Engineer: A tryptophan on a helix lies at the heart of this site on a bacterial ArsR family transcriptional regulator.

The target sequence is: MQEIAAISKALGEENRLRAVTALQGREMCVCQLTELLGLAPSTVSKHMAVLRAAGLVESWKEGRWVHYRLANRGAPPAVRQALAWAAKWLQGSPRARQDAARLKKILRLDKEELCRRQGRCRG

The starting nanobody, numbered sequentially along its chain, is: EVQLVESGGGLVQPGRSLTLSCAASGFTVSYKAMGWYRQAPGKQRELVAAILFKLIMYADSVKGRFTISRDNAKNSIYLQMNSLRPEDTALYYCAALPDPNADEEYWGQGTQVTVSS

How do they meet?

Analyst: Every structure and binding effect here is inferred by computation, not observed. That tryptophan, the target's Trp85, lies against binder Ala33, Leu52 and Leu55. The binder's framework helps cover target Trp89, while CDR3 reaches target Arg80, Gln81 and Lys88.

Engineer: What does Tyr31Leu do in the binder's CDR1?

Analyst: Computed binding goes up sharply, and this mutant becomes the incumbent. Tyrosine only grazes target Gln81, and leucine just brushes Ile4 and Gln81. Elsewhere, binder Lys32 gains contact with target Gln81, and binder Asn101 with target Arg73. The smaller side chain may let the loops settle better.

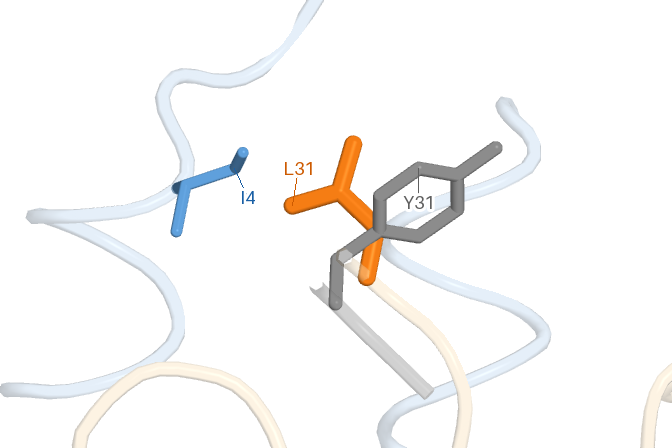
Tyr31Leu is shown with the old side chain in gray, the new one in orange and target Ile4 in blue. Only one of the repeated predictions is pictured each time, with dashes for its possible hydrogen bonds; the text counts only contacts that most of the models share.

Engineer: With Leu31 carried forward, what about Phe53Ile in CDR2?

Analyst: Predicted affinity is much lower. Phenylalanine rests against target Ile4 and Ala78, whereas the mutant cannot be placed reliably. Isoleucine is also hydrophobic, so the ring's reach or flat shape probably matters.

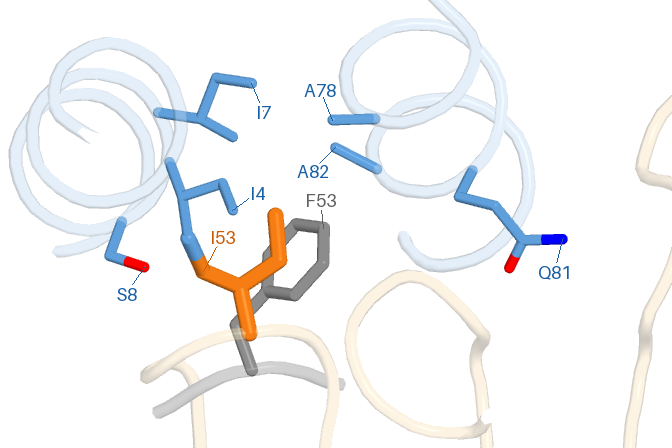
Phe53Ile is shown with target Ile4, Ile7, Ser8, Ala78, Gln81 and Ala82.

Engineer: And Phe53Leu together with Met57Phe, both in CDR2?

Analyst: The pair is predicted to be very damaging. In the incumbent, Phe53 meets target Ile4 and Ala78, and Met57 meets target Trp85. No dependable arrangement emerges for the mutant, and the effects of removing one ring and adding another cannot be separated.

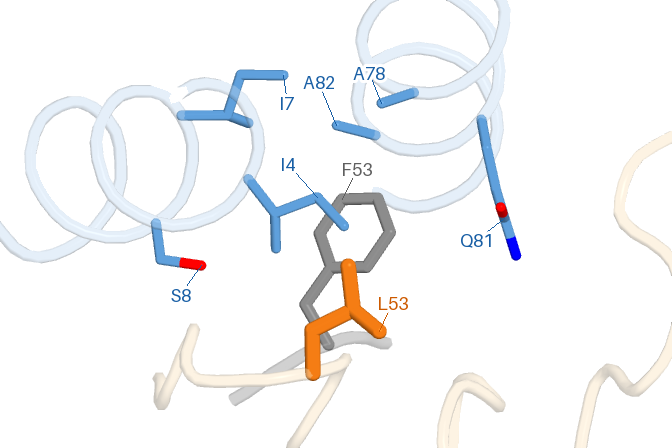
Phe53Leu appears among target residues including Ile4, Ala78 and Ala82.

Engineer: How do Asn101Trp and Ala102Thr fare in CDR3?

Analyst: Computed binding goes up greatly, making this the new incumbent. Asn101 touches target Arg73 and Arg80, with a backbone hydrogen bond to Arg73. Tryptophan spreads across target Ala71, Asn72, Arg73, Arg80 and Leu83, plausibly burying its broad ring between loop and helix. Position 102 makes no lasting contact before or after, but neither substitution is tested alone, so the gain belongs to the pair.

The binder also shifts. Its Leu47 and Met57 reach target Lys88, while its Ala50 stops packing against target Trp89 and its Pro100 leaves target Gln81.

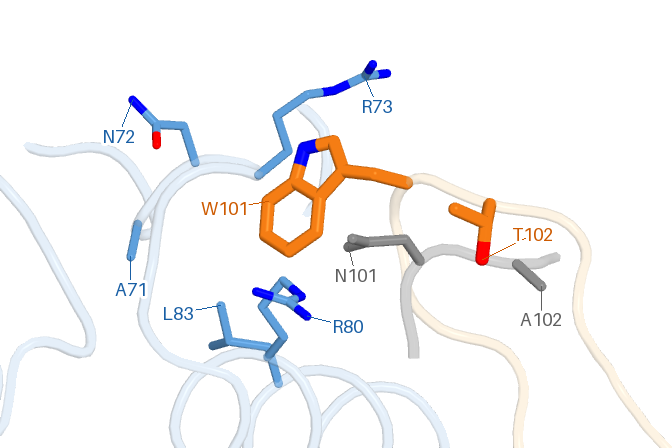
Asn101Trp and Ala102Thr are shown with target Ala71, Asn72, Arg73, Arg80 and Leu83.

Engineer: Keeping those, what happens with Met57Trp?

Analyst: Predicted affinity is far lower. Methionine lies against target Trp85, Lys88 and Trp89. Tryptophan trades Lys88 for Gly92, and binder Trp101 loses target Ala71. A rigid ring may fit here less well than a flexible chain.

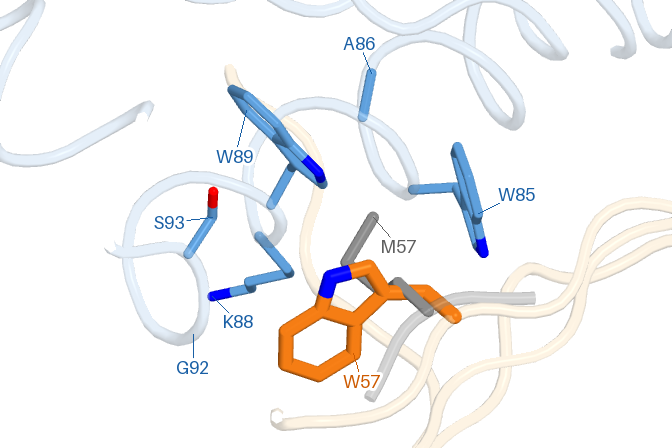
Met57Trp is drawn near target Trp85, Lys88, Trp89 and Gly92.

Engineer: What about Ile56Leu, next door?

Analyst: Computed binding goes down steeply. Either side chain only skims target Trp85, so direct contacts do not explain it. Binder Leu47 and Met57 lose target Lys88, and binder Trp101 loses target Ala71. New contacts, including a salt bridge from binder Glu105 to target Lys88, apparently do not compensate.

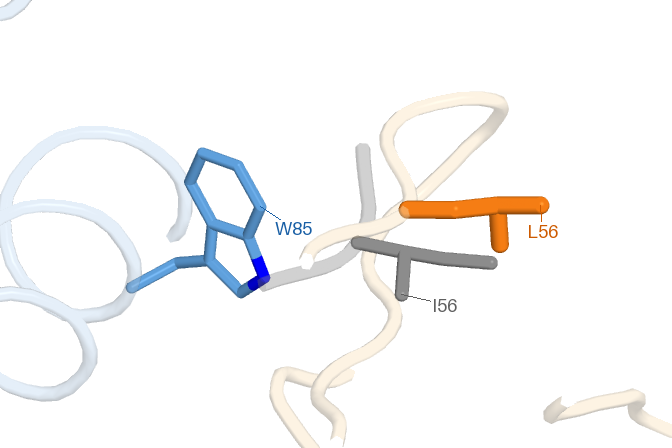
Ile56Leu is shown beside target Trp85.

Engineer: How does Lys32Arg in CDR1 combine with Phe53Leu?

Analyst: Together they are predicted to be severely damaging. Lys32 normally leans on target Gln81, and Phe53 on target Ile4 and Ala78, but the mutant's placement is uncertain. Both mutants containing Phe53Leu fare badly, which casts suspicion on it without isolating it.

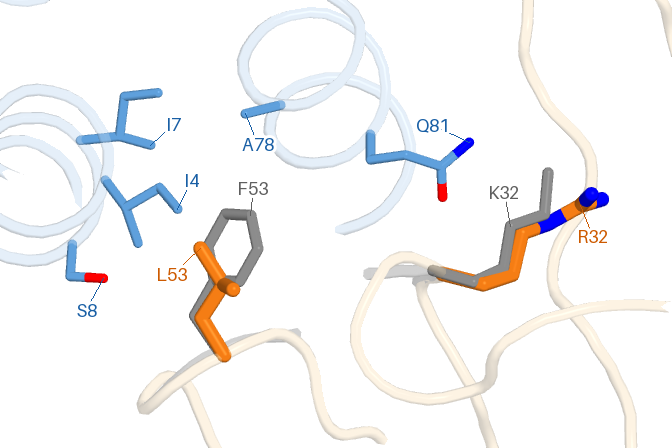
Phe53Leu and Lys32Arg appear with target Ile4, Ile7, Ser8, Ala78 and Gln81.

Engineer: What does Leu55Ala do in CDR2?

Analyst: It leaves predicted affinity much lower. Leucine spans target Ser8, Leu11 and Trp85, and with alanine there is no trustworthy model of the complex. A methyl group is probably too short to fill that largely nonpolar space.

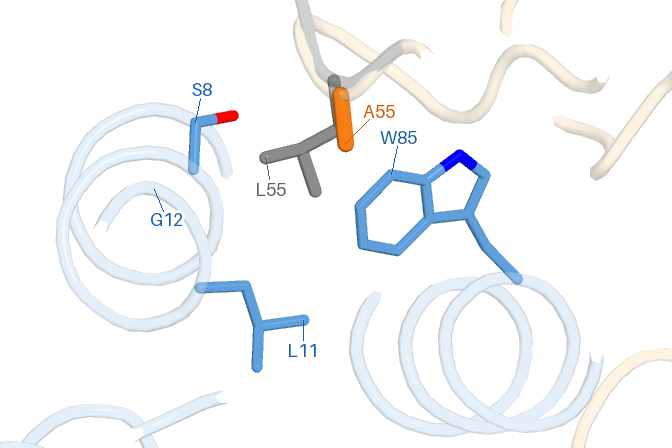
Leu55Ala is laid onto the earlier design's pose beside target Ser8, Leu11, Gly12 and Trp85.

Engineer: And Met57Trp with Trp101Tyr?

Analyst: Computed binding goes down a long way. Position 57 keeps target Trp85 but loses Lys88 and Trp89. Tyr101 hydrogen-bonds to target Ala71's backbone and to Arg73, and still touches Asn72 and Arg80, but loses Leu83. Met57Trp is already damaging alone in the predictions, so tyrosine's own effect is unclear.

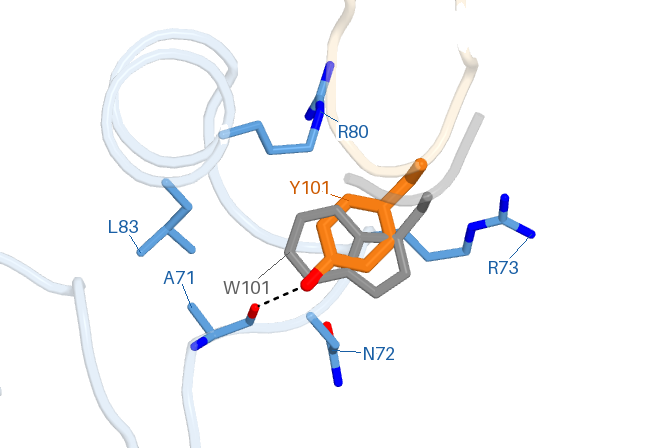
Trp101Tyr is shown with target Ala71, Asn72, Arg73, Arg80 and Leu83.

Engineer: What about a negative charge there, Trp101Asp?

Analyst: That is predicted to be highly damaging. Aspartate forms salt bridges with target Arg73 and Arg80 but gives up the ring's broad packing. Binder Leu52 also loses target Gln81, and binder Leu47 and Met57 lose target Lys88. Charge pairing carries a cost in shed water and seemingly cannot replace the buried surface.

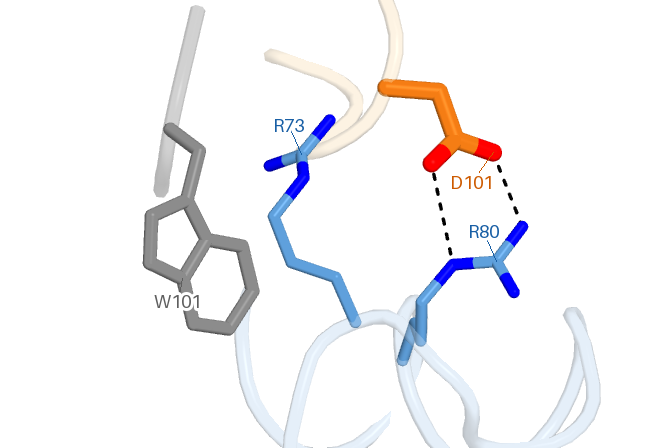
Trp101Asp is shown with target Arg73 and Arg80, the old binder laid onto the new pose.

Engineer: How does Phe53Val compare with the incumbent?

Analyst: Its predicted affinity is far lower. The mutant has no reliable docked position. Valine is short and, like isoleucine, branches near the backbone, so it probably cannot reproduce the ring's fit against target Ile4 and Ala78.

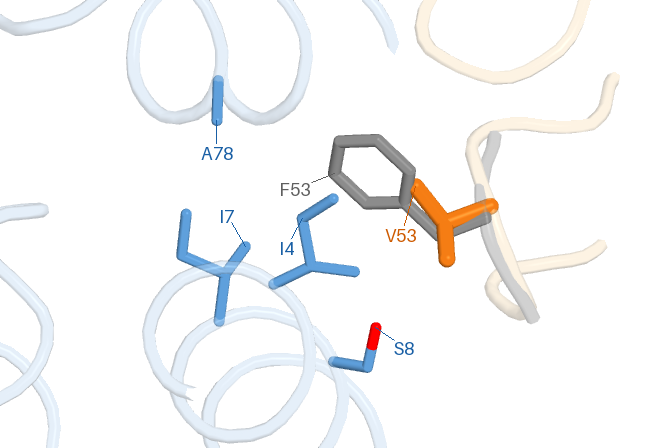
Phe53Val is laid onto the earlier design's pose near target Ile4, Ile7, Ser8 and Ala78.

Engineer: What follows from Met57Tyr?

Analyst: Computed binding goes down markedly. Tyrosine touches target Leu90 in place of Trp85, Lys88 and Trp89. The binder shifts, bringing its Leu47, Ala50 and Leu97 onto target Trp89. As with tryptophan, an aromatic side chain seems a poor match for methionine's space.

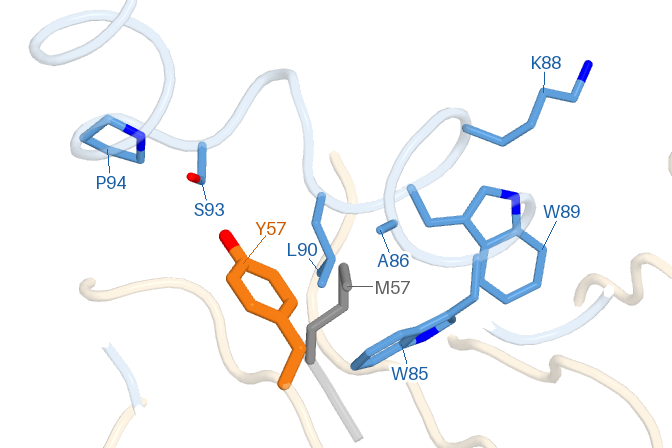
Met57Tyr appears near target Trp85, Lys88, Trp89 and Leu90.

Engineer: And Leu55Met?

Analyst: It is predicted to be strongly damaging. Methionine touches the same target residues, Ser8, Leu11 and Trp85, though binder Met57 loses target Lys88. The contacts explain little, but leucine's compact branched shape may fit better than either a flexible chain or a methyl group.

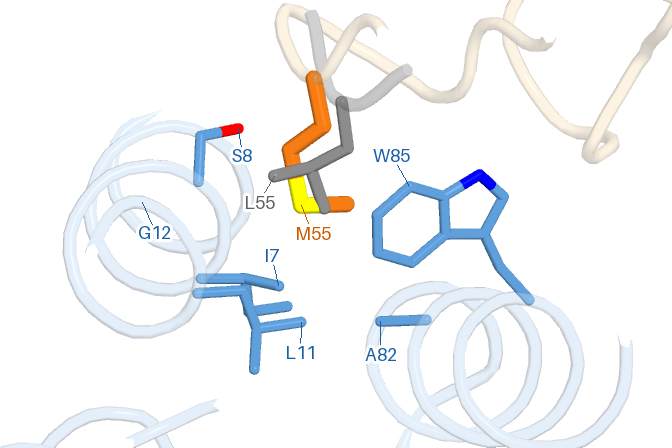
Leu55Met is drawn among target residues including Ser8, Leu11 and Trp85.

Engineer: What do Asp99Trp and Trp101His do in CDR3?

Analyst: Predicted affinity is much lower. The pair removes Asp99's salt bridge with target Arg80 and shrinks the ring that reaches from target Ala71 to Leu83. Either could matter, and the mutant is too uncertainly placed to reveal new contacts.

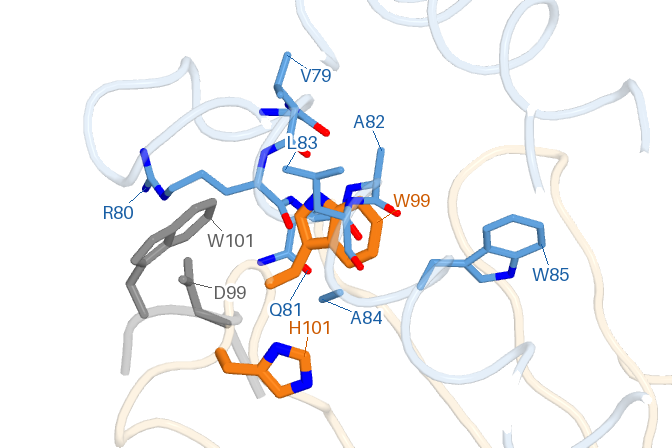
Trp101His and Asp99Trp are laid onto the earlier design's pose along target Ala78 through Trp85.

Engineer: How about Leu52Ala with Ile56Val in CDR2?

Analyst: Computed binding goes down substantially. Position 52 keeps target Gln81 and Trp85 but loses Ala82, which binder Phe53 picks up. Position 56 still only grazes target Trp85. A backbone hydrogen bond to target Gln81 passes from binder Ala33 to Ser30. Smaller side chains may loosen the fit, but neither substitution is isolated.

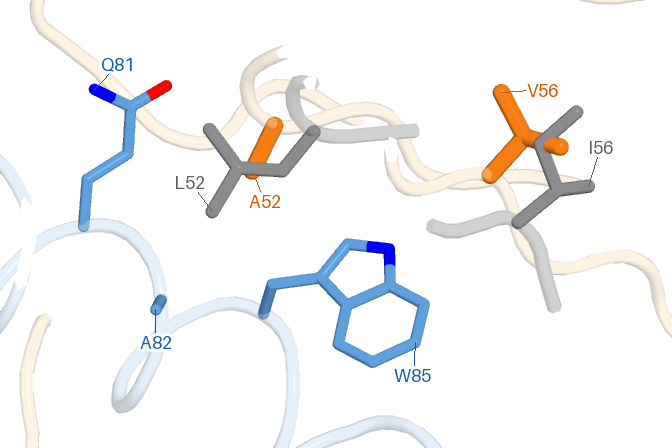
Leu52Ala and Ile56Val are shown with target Gln81, Ala82 and Trp85.

Engineer: And Lys32Ser with Ala33Asp in CDR1?

Analyst: This mutant is predicted to be very damaging. Both original residues contact target Gln81, Ala33 through a backbone hydrogen bond, and Ala33 also nestles against target Trp85. No convincing complex emerges. A charge beside that ring could be costly, as could shortening Lys32.

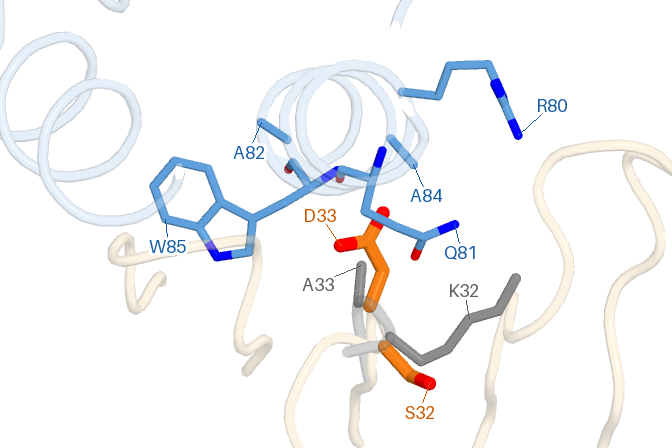
Ala33Asp and Lys32Ser are laid onto the earlier design's pose near target Gln81, Ala84 and Trp85.

Engineer: What about Phe53Val with Leu55Gln?

Analyst: Predicted affinity is far lower. The incumbent uses these positions to cover target Ile4, Ala78, Ser8, Leu11 and Trp85, while the mutant's placement is unresolved. Phe53Val alone causes a large computed loss, so any added cost of polar glutamine is unknown.

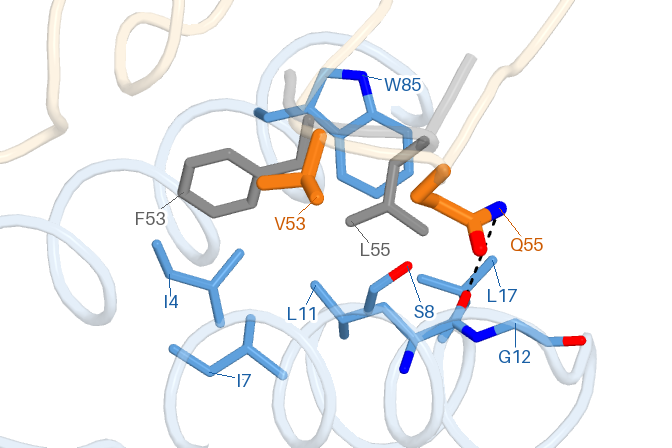
Leu55Gln and Phe53Val appear near target Ile4, Ser8, Leu11 and Trp85.

Engineer: Which design ranks highest overall?

Analyst: The one carrying Tyr31Leu, Asn101Trp and Ala102Thr. Its predicted affinity is far higher than the starting design's, and its interface is modelled with moderate confidence.

Its sequence is: EVQLVESGGGLVQPGRSLTLSCAASGFTVSLKAMGWYRQAPGKQRELVAAILFKLIMYADSVKGRFTISRDNAKNSIYLQMNSLRPEDTALYYCAALPDPWTDEEYWGQGTQVTVSS

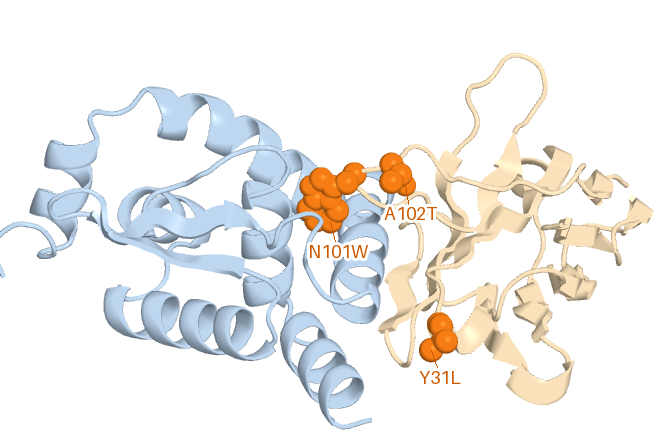
The whole complex shows the target in pale blue, the binder in pale orange and the side chains that differ from the start as orange spheres.

Engineer: What does this target want from a binder?

Analyst: The predictions favor closely fitted nonpolar side chains around target Trp85, supplied by binder Ala33, Leu52, Leu55 and Met57. Single substitutions support leucine over alanine or methionine at 55, flexible methionine over tryptophan or tyrosine at 57, and phenylalanine over isoleucine or valine at 53, facing target Ile4 and Ala78.

In CDR3, they favor a broad tryptophan ring at 101, between the target's Ala71 to Arg73 loop and the helix bearing Arg80 and Leu83. Binder Asp99 pairs with target Arg80, though its contribution is not isolated. At the binder's margins, leucine is preferred to tyrosine at 31 and isoleucine to leucine at 56, despite their faint contacts.

The predictions argue against shrinking the CDR2 hydrophobic residues, putting a large ring at 57, or trading the packing at 101 for salt bridges.